User: The target is an ArnR1-like winged helix-turn-helix domain-containing protein from unclassified Candidatus Bathyarchaeota: MEYERLTGRRGFLEIAESVLLSVGEGKRKTHIMYAANLNWKQLSRYLGFLERKGFIKHSDSNDVYELTDKGVRLLEVCRELRKLLS

The starting binder is a nanobody: DVQLVESGGGLVQPGGSLRLSCAASGFTFSIKVMGWFRQAPGKEREFIGAIYVSIGIIFYAVSEWGRFTISRDNSKNTLYLQMNSLRPEDTAVYYCAAKLSYSNVRSGGYDYWGQGTLVTVSS

In silico complex, binder last:
């Protein structure tokens, strides 16, 4: 097992990455909730954070988010981090 | 510039399969997203799905599931669309497109387009 023990932050980053991946795959909020094993309040908190930091943006009149350039960059960094830790 | 060339279209019977290819050439390092669209006679062009090139995430139009699979060969800058269980309503010109940014990836605002390849599903 890896160092999930280093952090509540590591738990946060893993969940944030899972939410970002689901956004990239085009999942709607309800599907993201199931995929990331989050309740509604938790998901809203992660989506709010990701949107405020500019990693995702809300598509107009539907429950679909899109990745921004910054969001894709974060996923790239997460991928590199996993490579370094493996 | 980027050039995109689709191939693999043709006539196929209902229930059949086709694999479309899209070869990208030119300044391909600048491509952020590659996608597939189609346009049936008398209809608007519709998004099928796309891939975020750097991270390999694939996503599909909400209306498309199960029958179409997108993949990409990084070594050859080639995007594929595997189409299974084809139906007459899948008859269309299929277009490959490339986008240099990550915004609005589901719309038809892609920066480069291929000439299209015709797929006809008919007895």
């Amino acid at each position: 097992m890896e160092y999930e023990r280093l952090t509540g932050r590591r738990g946060f980053l893993e969940i944030a990455e899972s939410v970002l991946l689901s956004v990239g795959e085009g999942k709607r909020k309800t599907h993201i909730m199931y995929a990331a094993n989050l309740n509604w309040k938790q998901l809203s908190r992660y989506l709010g954070f990701l949107e405020r930091k500019g990693f995702i943006k809300h598509s107009d009149s539907n429950d679909v988010y899109e990745l921004t350039d910054k969001g894709v960059r974060l996923l790239e960094v997460c991928r590199e981090l996993r490579k370094l830790l493996s | 510039d980027v050039q995109l060339v689709e191939s693999g279209g043709g006539l196929v019977q209902p229930g059949g399969s086709l694999r479309l290819s899209c070869a990208a050439s030119g300044f391909t390092f600048s491509i952020k997203v590659m996608g597939w669209f189609r346009q049936a006679p008398g209809k608007e062009r519709e998004f099928i799905g796309a891939i975020y090139v750097s991270i390999g995430i694939i996503f599909y139009a909400v209306s498309e599931w199960g029958r179409f699979t997108i993949s990409r060969d990084n070594s050859k800058n080639t995007l594929y669309l595997q189409m299974n269980s084809l139906r007459p309503e899948d008859t269309a010109v299929y277009y490959c497109a490339a986008k240099l940014s990550y915004s609005n990836v589901r719309s038809g605002g892609y920066d480069y387009w291929g000439q299209g390849t015709l797929v006809t599903v008919s007895s």

Where do they meet?

Advisor: All structures and binding effects here are computed rather than measured. Numbering is sequential along each chain. The binder's CDR2 loop covers target helix residues Leu21, Gly24, Glu25, Val72, Leu75, Glu76 and Arg79, plus strand residue Leu67. CDR3 reaches target Glu66, Asp69 and Val72.

User: Take binder mutations Val33Ala, Tyr52Phe, Ile58Thr and Ser101Gly. Tyr52 rests against target Gly24, Leu67 and Val72, Ile58 grazes target Glu25, and the others make no lasting contact. Does the modelled complex tighten or loosen?

Advisor: It loosens, so the start remains the working design. Phe52 loses target Val72, and packing thins at binder positions 54, 55 and 57. CDR2 may sit differently, though no single mutation is isolated.

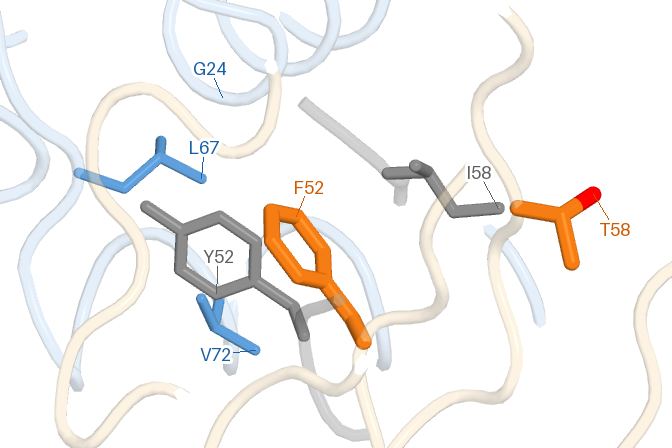
Tyr52Phe and Ile58Thr, with old side chains gray, new ones orange, and target Gly24, Leu67 and Val72 blue. Only one of the repeated predictions is pictured each time, with dashes for its possible hydrogen bonds; the discussion ignores those that don't recur across predictions.

User: Tyr52Arg replaces the same tyrosine, and Val105Ile changes a CDR3 residue without stable contacts. Do they make a better or a worse binder?

Advisor: A far worse one is predicted, with no reliable placement on the target. Charged arginine probably suits the nonpolar leucine and valine there poorly, although Val105Ile could contribute.

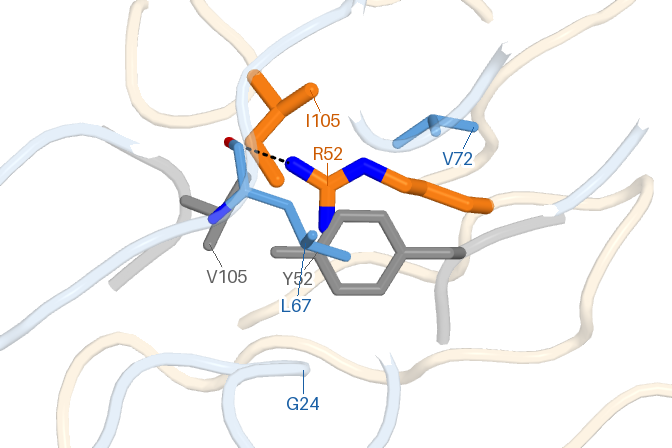
Tyr52Arg and Val105Ile, with target Gly24, Leu67 and Val72.

User: Ser101 in CDR3 has no regular partner. Which binds more tightly, the Ser101Arg variant or the working design?

Advisor: Neither; they look equivalent in the model, so serine stays. Arg101 only brushes target Asp69, apparently too lightly for their opposite charges to help.

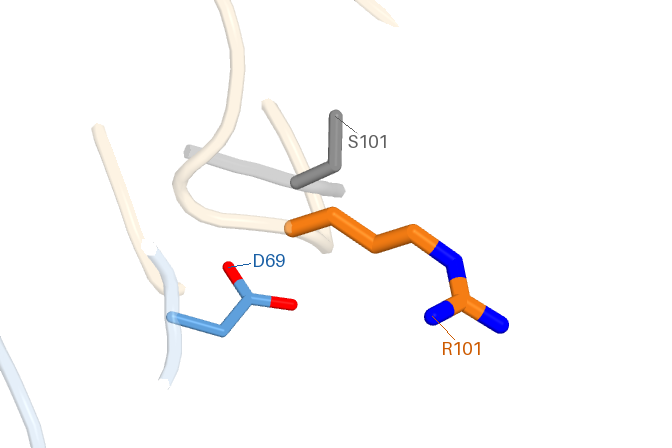
Ser101Arg, with target Asp69.

User: Ser54 hydrogen-bonds to target Glu76, and Ile55 lies against target Val72, Leu75, Glu76 and Arg79. Ile57 covers target Leu21, Gly24 and Glu25, while Asn104 has a backbone hydrogen bond with target Glu66. Predict how Ser54Gly, Ile55Val, Ile57Thr and Asn104Phe together affect engagement.

Advisor: Probably much weaker engagement, with no convincing bound arrangement. Shrinking three CDR2 side chains may remove too much packing, but that cannot be separated from Asn104Phe.

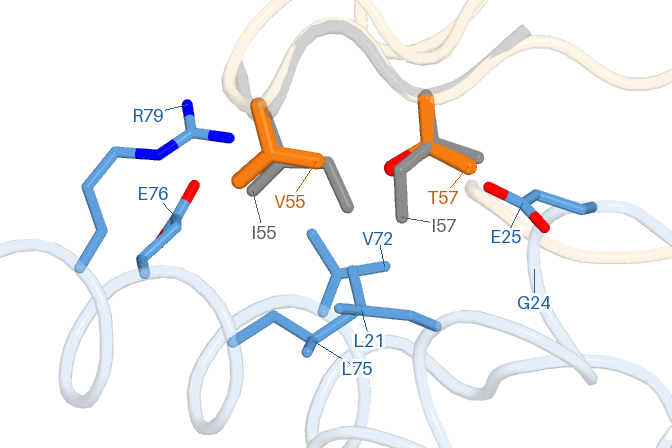
Ile55Val and Ile57Thr laid onto the earlier design's pose, with target Leu21, Glu25, Val72 and Leu75.

User: Consider Ser54Tyr, Phe59Val, Tyr102Phe and Asn104Glu. Ser54 and Asn104 make the bonds just described, Phe59 leans on target Glu25, and Tyr102 on target Asp69 and Val72. Keep, cut or indifferent?

Advisor: Cut; predicted binding worsens sharply, and the binder's position becomes uncertain. Tyrosine may crowd position 54, and Glu104 may repel target Glu66.

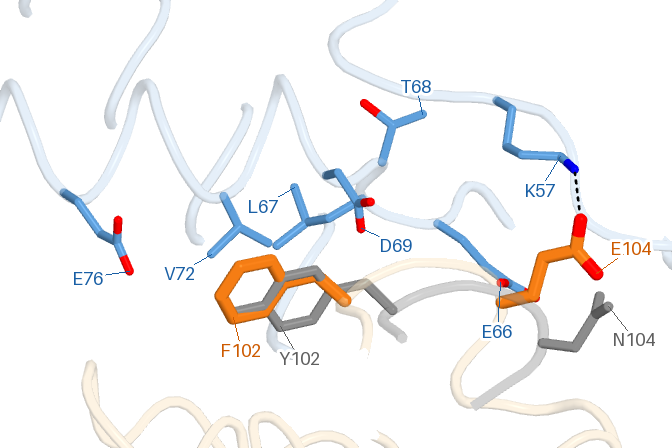
Tyr102Phe and Asn104Glu, with target Lys57, Glu66, Asp69 and Val72.

User: After Tyr52Phe alone, at the contact with target Gly24, Leu67 and Val72, how well does the nanobody bind?

Advisor: Less well than before, by prediction. Phe52 retains only target Leu67, and binder Ile55 and Ile57 lose contacts, although binder Arg106 gains one with target Glu25. The tyrosine hydroxyl seems to help seat the ring and its loop.

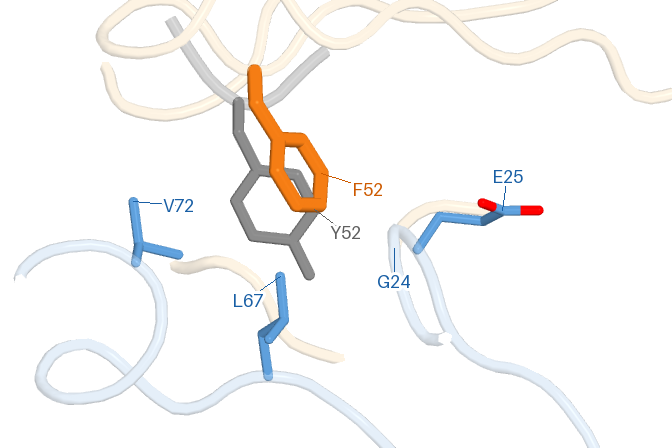
Tyr52Phe, with target Gly24, Glu25, Leu67 and Val72.

User: Does Tyr52Gln, on that same patch, tighten or loosen the computed complex?

Advisor: It loosens it. Gln52 merely skims target Gly24 and Leu67, suggesting that a polar group cannot do the job without the ring's broad surface.

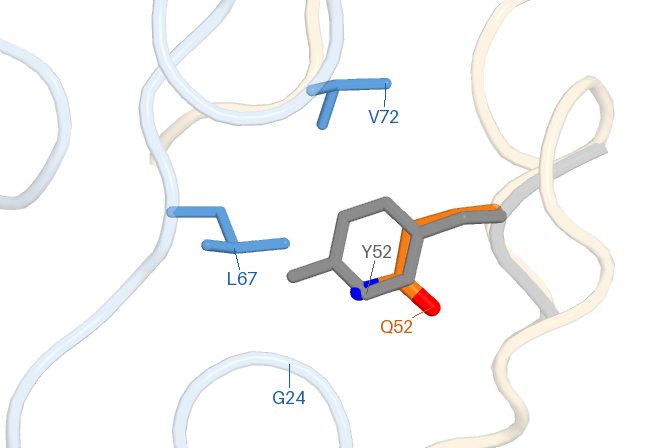
Tyr52Gln, with target Gly24, Leu67 and Val72.

User: Phe59Val alone replaces the CDR2 ring resting on target Glu25. Is that a better or a worse binder?

Advisor: A better binder in the prediction, and it becomes the working design. Val59 still meets target Glu25, while binder Asn104 gains a hydrogen bond to target Lys57. The smaller side chain may let the nanobody settle more favorably.

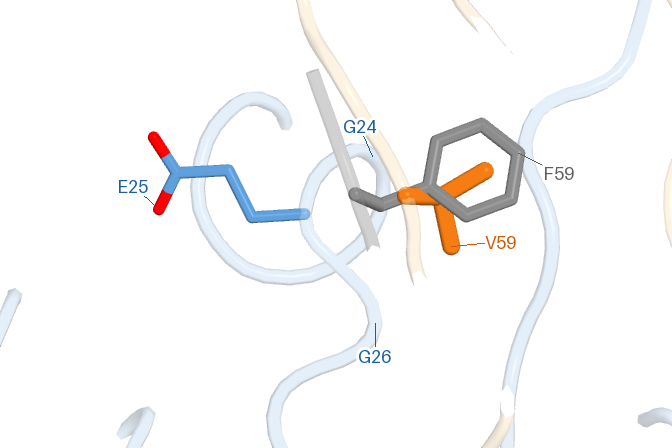
Phe59Val, with target Gly24, Glu25 and Gly26.

User: Ile57 touches target Leu21, Gly24 and Glu25, whereas Gly109 in CDR3 has no consistent contact. Compare Ile57Thr plus Gly109Asp with the working design: which binds more tightly?

Advisor: Neither; predicted binding is similar, and the pair is not adopted. Thr57 keeps target Gly24 and Glu25 but loses Leu21, which therefore looks dispensable. Asp109 finds no steady partner.

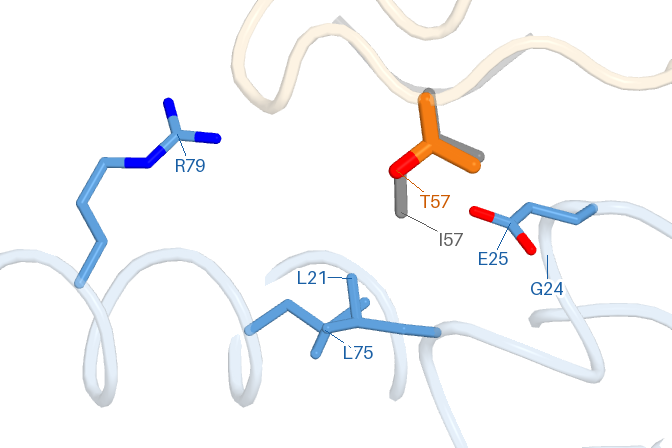
Ile57Thr, with target Leu21, Gly24 and Glu25.

User: Ser54 bonds to target Glu76, Ile55 lies along that same helix, Ile58 grazes target Gly24 and Glu25, and Ser103 shares a backbone hydrogen bond with target Asp69. Predict the consequence of Ser54Asn, Ile55Glu, Ile58Asn and Ser103Lys.

Advisor: Much weaker engagement is expected, and no dependable complex emerges. One plausible cause among the four is Ile55Glu, which puts a negative charge on a partly nonpolar surface beside target Glu76.

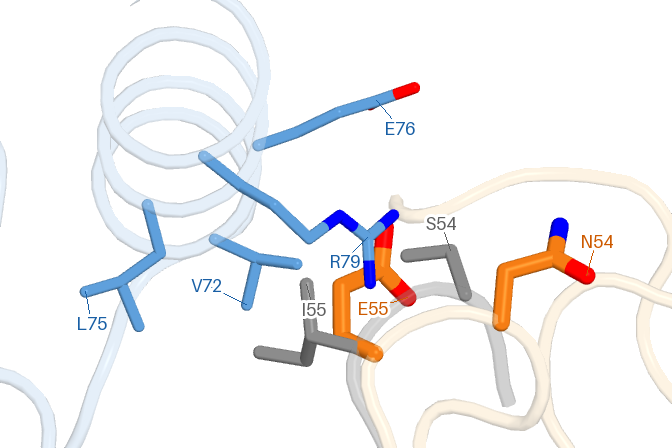
Ile55Glu and Ser54Asn, with target Val72, Leu75, Glu76 and Arg79.

User: Give me a call on Val33Thr with Ile57Val. Val33 in CDR1 makes no sustained contact, and Ile57 still spans target Leu21, Gly24 and Glu25. Keep, cut or indifferent?

Advisor: Keep; modelled binding improves, and both join the working design. Val57 holds target Gly24 and Glu25 without Leu21, and Thr33 stays out of steady contact. The contacts neither explain the gain nor show which mutation supplies it.

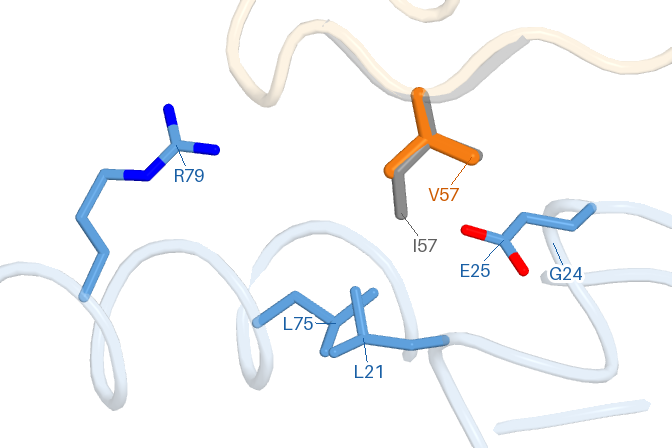
Ile57Val, with target Leu21, Gly24 and Glu25.

User: Tyr52, Ser54 and Ile55 have their original contacts, and Arg106 now forms a salt bridge with target Glu66. After Tyr52Leu, Ser54Asp, Ile55Val and Arg106His, how well does the variant bind?

Advisor: Probably far less well; the model cannot place it with confidence. Asp54 may repel target Glu76, histidine is unlikely to sustain the salt bridge, and the smaller residues at 52 and 55 offer less packing surface.

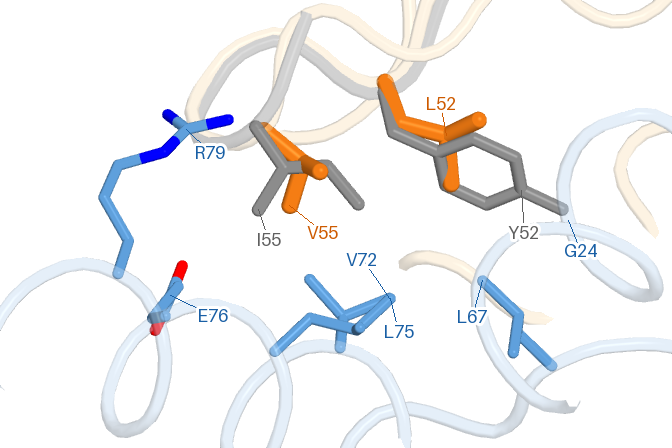
Ile55Val and Tyr52Leu laid onto the earlier design's pose, with target Gly24, Leu67, Val72 and Leu75.

User: Ser101 now brushes target Asp69. Tyr102 sits against target Asp69 and Val72, with a backbone hydrogen bond to the aspartate and a side-chain one to target Glu76. Do Ser101Arg and Tyr102Phe tighten or loosen the complex?

Advisor: They loosen the modelled complex greatly. Arg101 has no stable partner, Phe102 keeps the tyrosine's contacts except the bond to target Glu76, and binder Ile55 loses target Val72. These modest changes do not readily explain so large a drop.

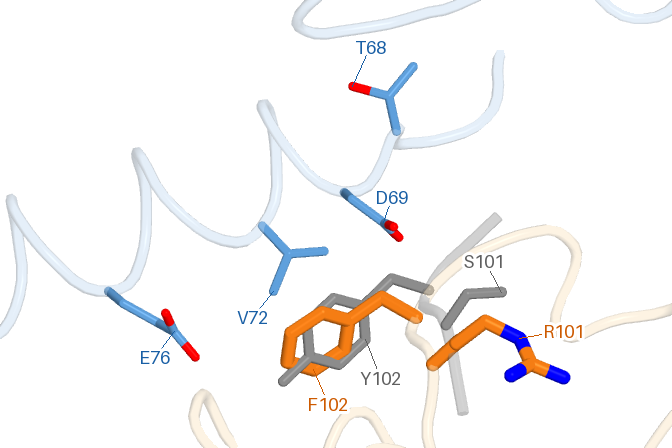
Tyr102Phe and Ser101Arg, with target Asp69, Val72 and Glu76.

User: Ser101Arg and Tyr102Ala alter those same contacts, alongside Phe29Ser and Gly109Asn at positions with no persistent ones. Is this variant better or worse?

Advisor: A better binder is predicted, and all four enter the working design. Arg101 forms a salt bridge with target Asp69. Ala102 gives up target Glu76 but preserves the backbone bond and the packing against target Asp69 and Val72. Alanine may give the arginine room that an aromatic neighbor denies it, though no mutation can be credited alone. Ser29 and Asn109 add no lasting contacts.

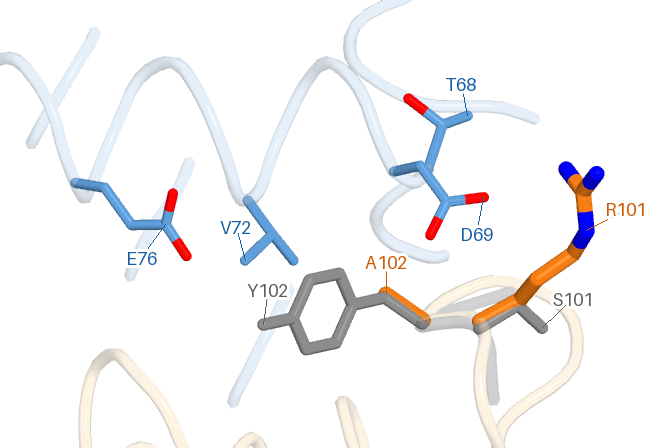
Tyr102Ala and Ser101Arg, with target Asp69, Val72 and Glu76.

User: Ile55 now rests on target Leu75, Glu76 and Arg79, and Ala102 on target Asp69 and Val72. Which binds more tightly, the variant with Ile55Trp and Ala102Lys or the working design?

Advisor: The working design does, by a wide predicted margin. The variant has no trustworthy docked position, perhaps because one or both larger side chains crowd the target helix.

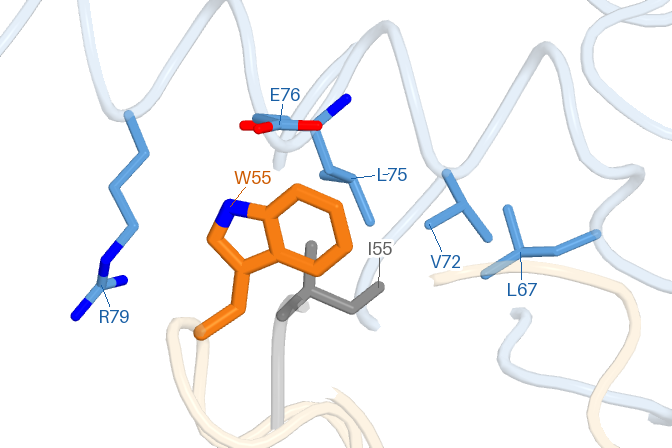
Ile55Trp, with target Val72, Leu75, Glu76 and Arg79.

User: Asn104 hydrogen-bonds to Lys57 on a target strand. What does Asn104Ala mean for engagement?

Advisor: Weaker engagement is expected, so asparagine stays. Ala104 only grazes target Glu66, and the lost hydrogen bond is the likely cost.

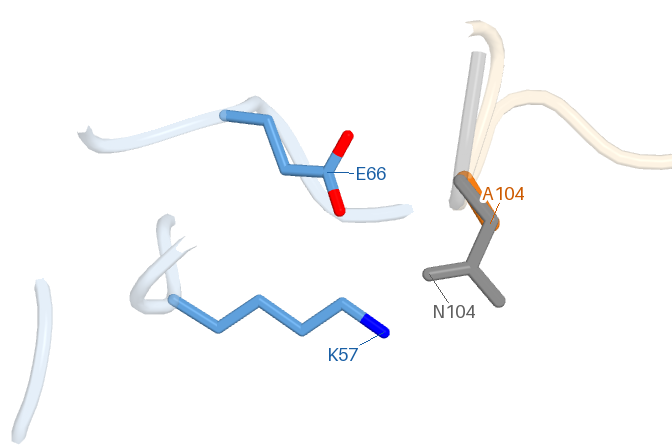
Asn104Ala, with target Lys57 and Glu66.

User: Which design is best overall?

Advisor: The one carrying Phe29Ser, Val33Thr, Ile57Val, Phe59Val, Ser101Arg, Tyr102Ala and Gly109Asn is predicted to bind far better than the start, with a confidently modelled interface: DVQLVESGGGLVQPGGSLRLSCAASGFTSSIKTMGWFRQAPGKEREFIGAIYVSIGVIVYAVSEWGRFTISRDNSKNTLYLQMNSLRPEDTAVYYCAAKLRASNVRSGNYDYWGQGTLVTVSS

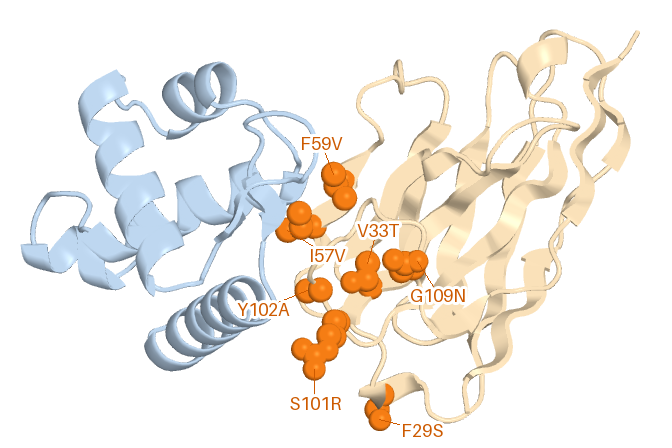
The whole final complex, with the target pale blue, the binder pale orange and side chains that differ from the start as orange spheres.

User: What does this target want from a binder?

Advisor: In CDR2, the predictions favor Tyr52, with both ring and hydroxyl, against target Gly24, Leu67 and Val72. They also favor small, polar Ser54 bonding to target Glu76 and medium-sized, hydrophobic Ile55 by target Leu75 and Arg79, though those two are varied only in combinations. Compact valines at binder positions 57 and 59 suit the surface around target Glu25.

In CDR3, they favor complementary charges and hydrogen bonds: Arg101 with target Asp69, beside a small Ala102; Asn104 with target Lys57; and Arg106 with target Glu66.

They argue against replacing binder Tyr52 or removing the Asn104 amide. Less directly, they discourage acidic or bulky residues at binder positions 54 and 55, and phenylalanine or lysine at 102.